Side-chain recognition between a nanobody and a Leptospira Cache domain protein

The target, a Cache domain protein from Leptospira: MDLQLYVVDERGIVIYDSEGIRKGLDYSKKNDVYLTLQGKYGARSSPLTISESDKGLFIAAPIRKNGKIIGAVTVIKPKKV

The starting binder, a nanobody (VHH): EVQLVESGGGLVQPGGSLRLSCAASGYTISNFLVGWYRQAPGKGREFVAAINPYGITNYADSVKGRFTISRDNSKNTVYLQMNSLRAEDTAVYYCAADDQSSPDSYYWGQGTQVTVSS

Backbone model:
Amino acid sequence: MDLQLYVVDERGIVIYDSEGIRKGLDYSKKNDVYLTLQGKYGARSSPLTISESDKGLFIAAPIRKNGKIIGAVTVIKPKKV
Amino acid sequence: EVQLVESGGGLVQPGGSLRLSCAASGYTISNFLVGWYRQAPGKGREFVAAINPYGITNYADSVKGRFTISRDNSKNTVYLQMNSLRAEDTAVYYCAADDQSSPDSYYWGQGTQVTVSS
Repeated sequence: MDLQLYVVDERGIVIYDSEGIRKGLDYSKKNDVYLTLQGKYGARSSPLTISESDKGLFIAAPIRKNGKIIGAVTVIKPKKV
Repeated sequence: EVQLVESGGGLVQPGGSLRLSCAASGYTISNFLVGWYRQAPGKGREFVAAINPYGITNYADSVKGRFTISRDNSKNTVYLQMNSLRAEDTAVYYCAADDQSSPDSYYWGQGTQVTVSS
């Protein structure tokens, strides 16, 4: 299973999704996105879309242009390997 | 509370077809990302197909061209049409829904058995 990621713009709208199903969705309320767009450490622990028994760690990093946060990228990693 | 109920499973011959339904009660799922997953005996649960609120779909490679996910928002239901069934498709099939307007909401059904056997 490959590592998954999505990218949001400044509003929290998904503009790229490695699985191709999240693009266009409003993720501004998800904790990984919400906190990262505020300049804080943004992460969440939520079920993966693939497995009921697996929890995923969603870890986001800001995308900056000229010091301004213009979006975020979230990497999804299984808590267990 | 949100409840998801799968139906439509059963025993079918190889090459046959089944249509699974995932019906939601207690609220509207039109704004949810909905997926189907399956678990064969002794194996982990695996991804089958997903559909987002805009109708964009993704499929596992093992089911591409044979399975079709769809949604009917007027019936608050997501379907999985399974054609050209094979013995390796035998599993319990689960639906799951992700409400992306909530920080971490996530719901699973209890599953429906599909058995492909001569």

The site consisted mainly of two loop-rich stretches of the target, E19 to K30 and S46 to D54. Binder CDR1 and CDR2 lay against target I21 and L25, CDR3 reached from target L25 to K30 and P47, and framework Y37 hydrogen-bonded to the backbone of target T49. Numbering is sequential along each chain and follows no antibody scheme.

All structures and changes in binding described here were computed, and none was checked by measurement. Each variant was made from the running best and compared with it.

1. Q100D, in CDR3, was predicted to be damaging. Binder Q100 had rested on target L25 and Y27, whereas the aspartate variant could not be placed reliably on the target. A shorter, charged side chain probably suited these nonpolar surfaces poorly, especially with target D26 nearby. The starting design remained the running best.

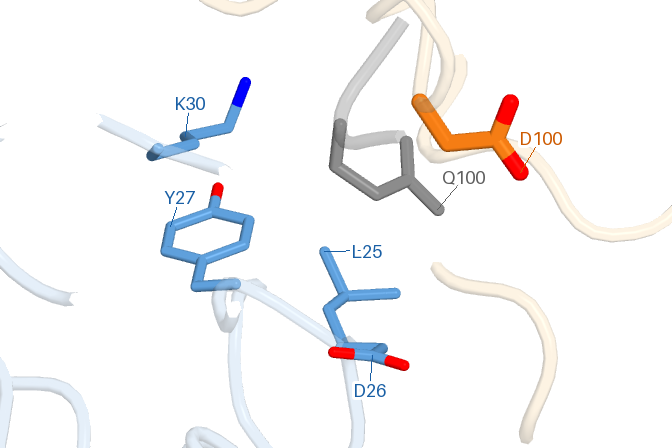
Q100D with target L25, D26, Y27 and K30; in the close-ups, the old side chain is gray, the new one orange and the target blue. Here and below, any dashes link polar atoms that lie close in one sampled model; only those that persist from model to model count as bonds in the text.

2. With Y106V, in CDR3, predicted binding was improved, and the edit was carried forward. Valine kept the tyrosine's contact with target P47, and binder framework R45 gained a salt bridge to target D54. A compact nonpolar group apparently sufficed against the proline and may have let the framework settle closer.

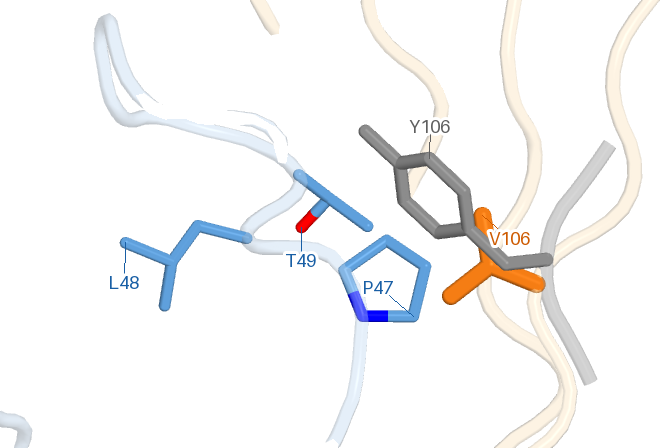
Y106V with target P47, L48 and T49.

3. L33F in CDR1 and D104E in CDR3 were together computed to be strongly unfavorable, and both were discarded. Binder L33 had packed against target I21, while D104 only grazed target K30, N31 and R44 to S46. No dependable binding geometry emerged. The phenyl ring may have crowded I21, but the two edits could not be judged separately.

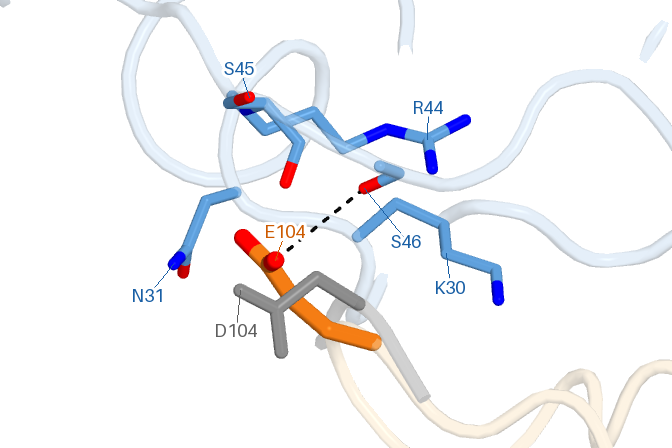
D104E with target K30, N31, R44, S45 and S46.

4. N58L, in CDR2, was predicted to be advantageous and joined the running best. The asparagine had hydrogen-bonded to the backbone of target E19. Leucine gave up that bond and lay against target I21 and I50, while binder V106 gained contact with target L48. Covering the isoleucines was probably worth more than a polar bond that water could also supply.

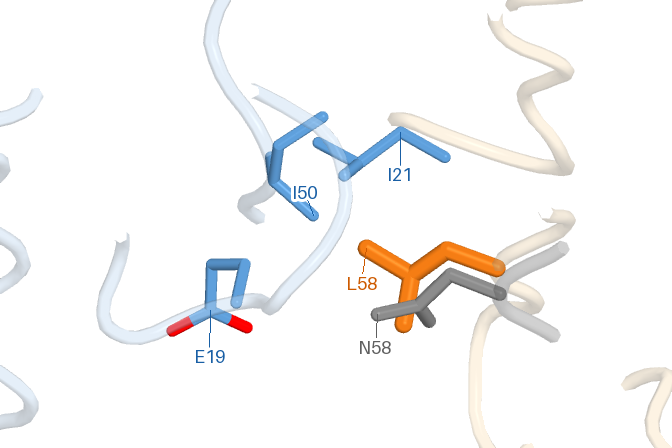
N58L with target E19, I21 and I50.

5. I56T, in CDR2, left predicted binding essentially unchanged and was not adopted. The isoleucine had only brushed target G20 and I21, and threonine packed against I21. Both side chains branch at the beta carbon, which may have made them nearly interchangeable here.

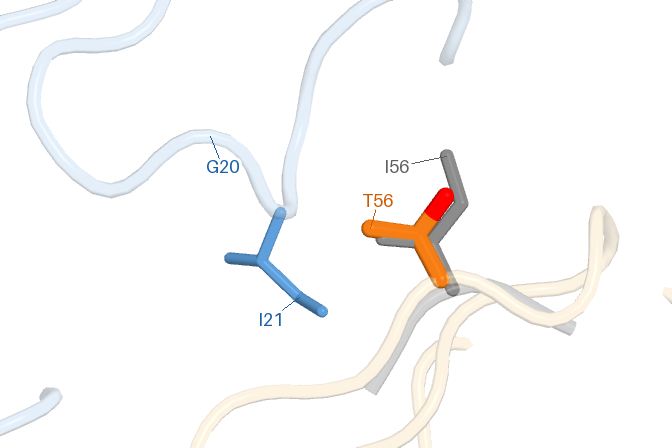
I56T with target G20 and I21.

6. Predicted binding was reduced by D98N, in CDR3, so aspartate stayed. Binder D98 had formed a salt bridge with target K30 and touched target L48, but asparagine held no lasting contact. Binder Y37 also lost target L48, and binder R45 lost its packing and salt bridge with target D54. Because the two side chains are similar in size, the missing charge was the likely cause.

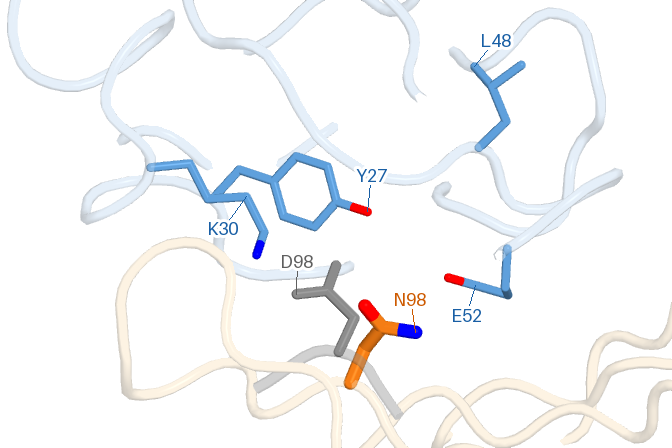
D98N with target Y27, K30, L48 and E52.

7. N52S, in CDR2, was predicted to be tolerated, with no gain, and was not retained. Serine still touched target I21 but lacked the asparagine's hydrogen bond to its backbone. Binder Q100 meanwhile gained a hydrogen bond to the backbone of target D26. The original bond was apparently dispensable, or its loss was offset.

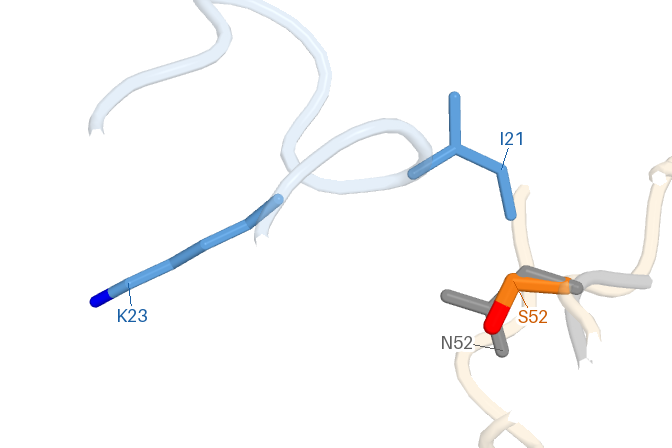
N52S with target I21 and K23.

8. T57D, in CDR2, was computed to be neutral, and the running best stood. Both residues made only glancing contact with target I21, so the added charge probably stayed in solvent. A new hydrogen bond from binder D104 to target N31 brought no evident benefit.

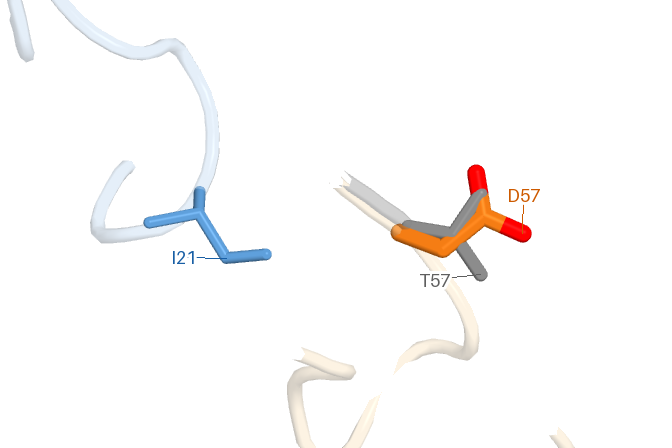
T57D with target I21.

9. With S102Y, in CDR3, predicted binding was about unchanged, and serine was kept. The backbone of binder S102 had hydrogen-bonded to target K30, whereas tyrosine merely skimmed target K29 and K30. The position apparently had room for a ring, though the contacts did not show why losing the bond cost so little.

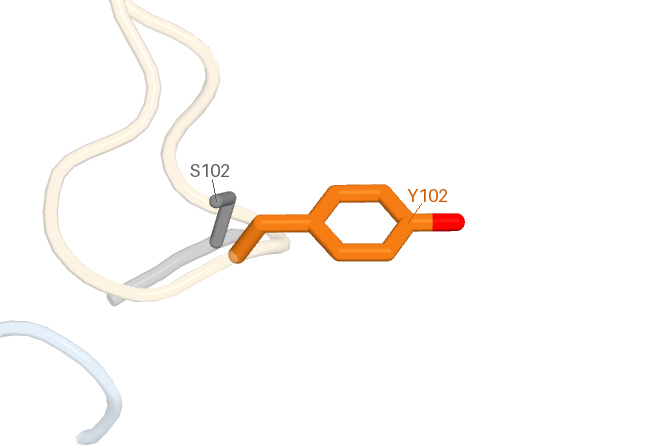
Close-up of S102Y, with no target residue near enough to be drawn.

10. P103A, in CDR3, was predicted to be tolerated but offered no advantage and was set aside. Proline and alanine alike lay at the fringe of target K29, K30 and N31, and binder framework W108 gained contact with target L48. The loop apparently did not depend on proline's rigidity.

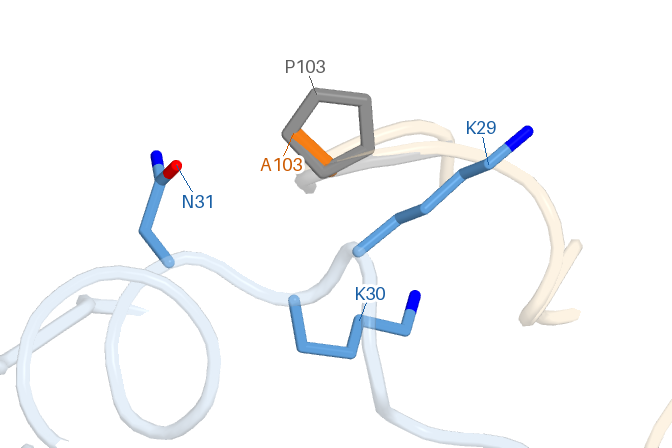
P103A with target K29, K30 and N31.

11. D99K, in CDR3, was computed to be favorable and entered the running best. The hydrogen bond from this position to target K30 used the binder's backbone and survived the charge reversal. Binder W108 gained contact with target L48, and binder Q100 lost contact with target Y27. The W108 contact had also appeared with the neutral P103A, so the contacts did not readily explain the gain. Removing a negative charge beside binder D98 may have helped.

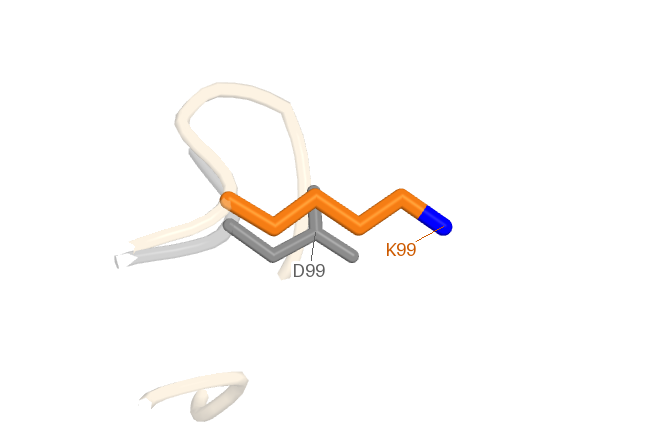
Close-up of D99K, with no target residue near enough to be drawn.

12. L33V, in CDR1, was predicted to be severely damaging, and leucine was retained. Where leucine had packed against target I21, valine scarcely reached target I21, L25 and I50. Binder Y37 gained a hydrogen bond to the backbone of target I50 but lost contact with target D54. Binder R45 lost its backbone pairing with D54, and binder E46 lost contact with target E52. The shorter side chain probably underfilled a hydrophobic pocket and shifted the framework.

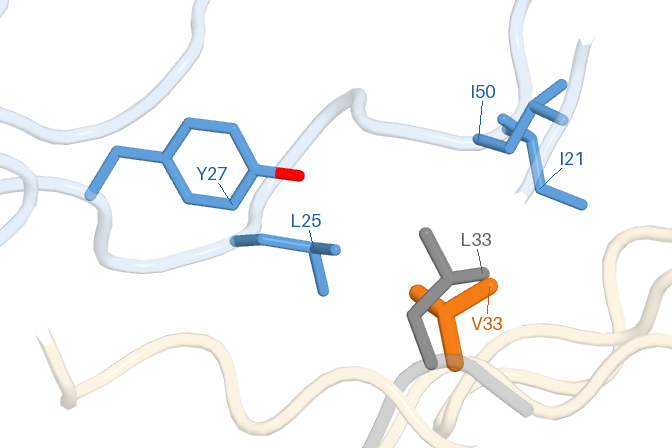
L33V with target I21, L25, Y27 and I50.

13. T28S in CDR1, combined with I56T in CDR2, improved predicted binding, and both edits were carried forward. Binder position 28 had no persistent target contact before or after, and threonine at 56 packed against target I21, as isoleucine did in the running best. The contacts therefore offered no explanation. I56T alone had been neutral before D99K was present, and T28S was not tried alone, so neither could take the credit.

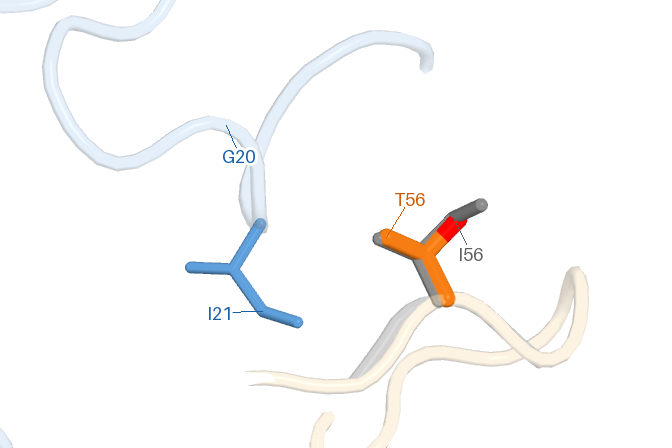
I56T with target G20 and I21.

14. L33Y in CDR1 with D104G in CDR3 greatly reduced predicted binding, and neither was kept. Binder L33 had lain against target I21, D104 had no stable partner, and the variant's position on the target was uncertain. As with phenylalanine, the ring may have overfilled the space that leucine fitted. Glycine could also have loosened CDR3, so the cause remained unresolved.

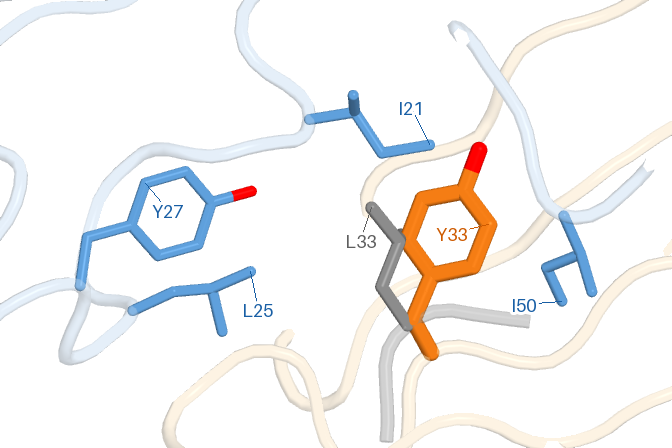
L33Y with target I21, L25, Y27 and I50.

15. N52W and T56V, both in CDR2, were jointly computed to be highly unfavorable and were dropped. Both original residues had touched target I21, and binder N52 had also hydrogen-bonded to its backbone. The variant yielded no trustworthy complex. Since serine had been tolerated at 52, and both isoleucine and threonine at 56, tryptophan's bulk was the likelier cause, although neither edit was isolated.

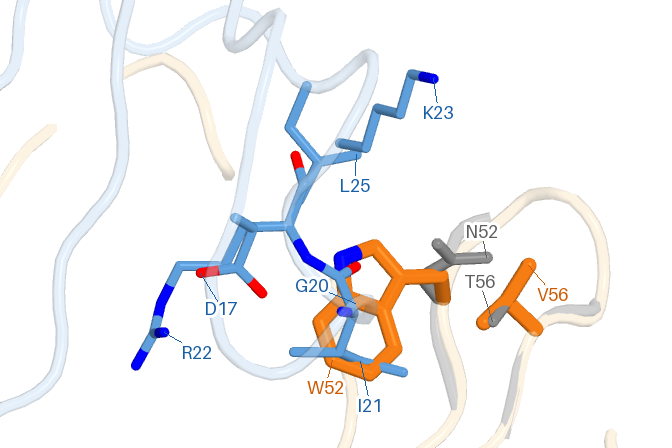
N52W and T56V laid onto the earlier design's pose, with target D17, G20, I21, R22, K23 and L25.

16. D98Y, in CDR3, was predicted to be very damaging, and the running best stood. It removed the aspartate that paired with target K30 and touched target L48, and no convincing docked arrangement was found. Like asparagine, tyrosine could not form the salt bridge, and its added bulk may explain the larger loss.

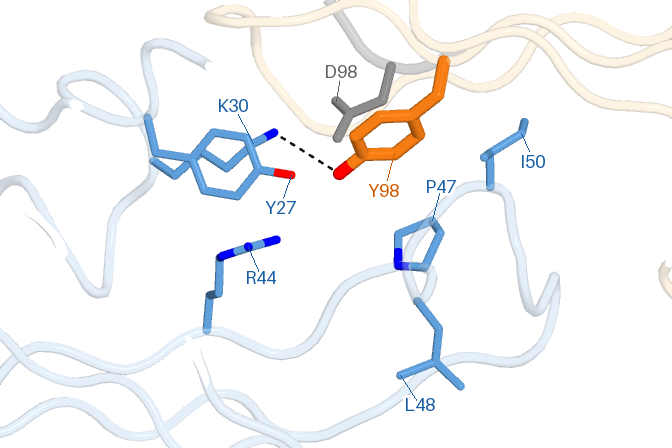
D98Y with target Y27, K30, R44, P47, L48 and I50.

17. With S102V, in CDR3, predicted binding was reduced, so serine remained. The backbone hydrogen bond to target K30 persisted, and binder F47 gained contact with target S51, but binder S101 lost a hydrogen bond to target D26. Since the larger tyrosine had been tolerated, size alone was an unlikely cause. Valine's branching next to the backbone may instead have distorted the loop.

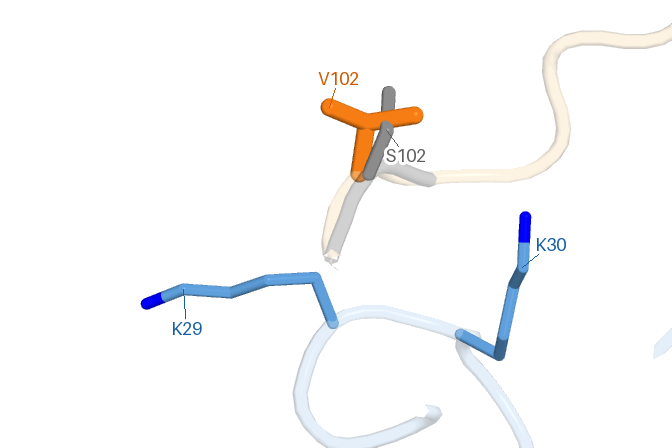
S102V with target K29 and K30.

18. D104N, in CDR3, was computed to be unfavorable and was not adopted. Aspartate had lacked a consistent partner, whereas asparagine hydrogen-bonded to the backbone of target S45. Binder F47 gained contact with target S51, while binder A50 lost target I21. The new bond evidently did not compensate for that loss, or perhaps for a longer-range attraction between aspartate and target K30 and R44.

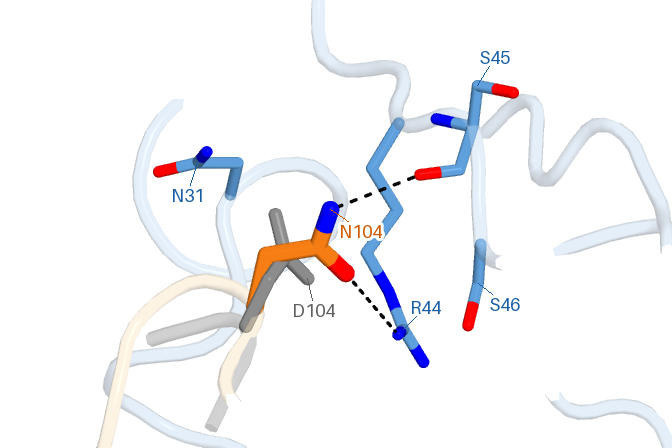
D104N with target N31, R44, S45 and S46.

The best design overall came from variant 13 and carried T28S, I56T, N58L, D99K and Y106V. Its predicted binding was greatly improved over the start, and its interface was modelled with confidence.

Its sequence: EVQLVESGGGLVQPGGSLRLSCAASGYSISNFLVGWYRQAPGKGREFVAAINPYGTTLYADSVKGRFTISRDNSKNTVYLQMNSLRAEDTAVYYCAADKQSSPDSVYWGQGTQVTVSS

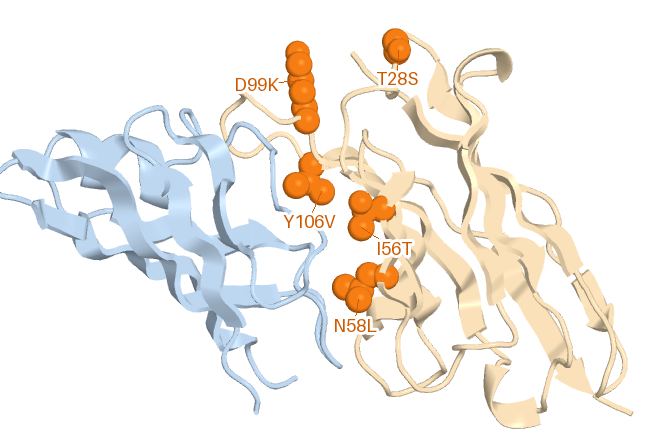
The whole final complex, with the target pale blue, the binder pale orange and the side chains that differ from the start as orange spheres.

The predictions favored a binder that covered the target's nonpolar patches with closely fitting side chains. Around target I21 and I50, that meant leucine at binder positions 33 and 58, a small polar residue at 52 and threonine or isoleucine at 56. Binder P53 and Y54 covered target L25, and against target P47 and L48, valine was preferred to tyrosine at 106. The framework also carried part of the modelled interface, with binder Y37, R45, E46, F47 and W108 lying along target P47 to D54 and R45 forming a salt bridge with D54.

In CDR3, the predictions favored aspartate at 98 to pair with target K30, lysine over aspartate at 99, glutamine at 100 against target L25 and D26, and aspartate at 104. Binder positions 57 and 103 accepted the substitutions tried. The choices to avoid were a shorter side chain at 33, an uncharged one at 98, aspartate at 100, valine at 102 and asparagine at 104. Aromatic rings at 33 and 52 were also suspect, although they were tried only alongside other edits.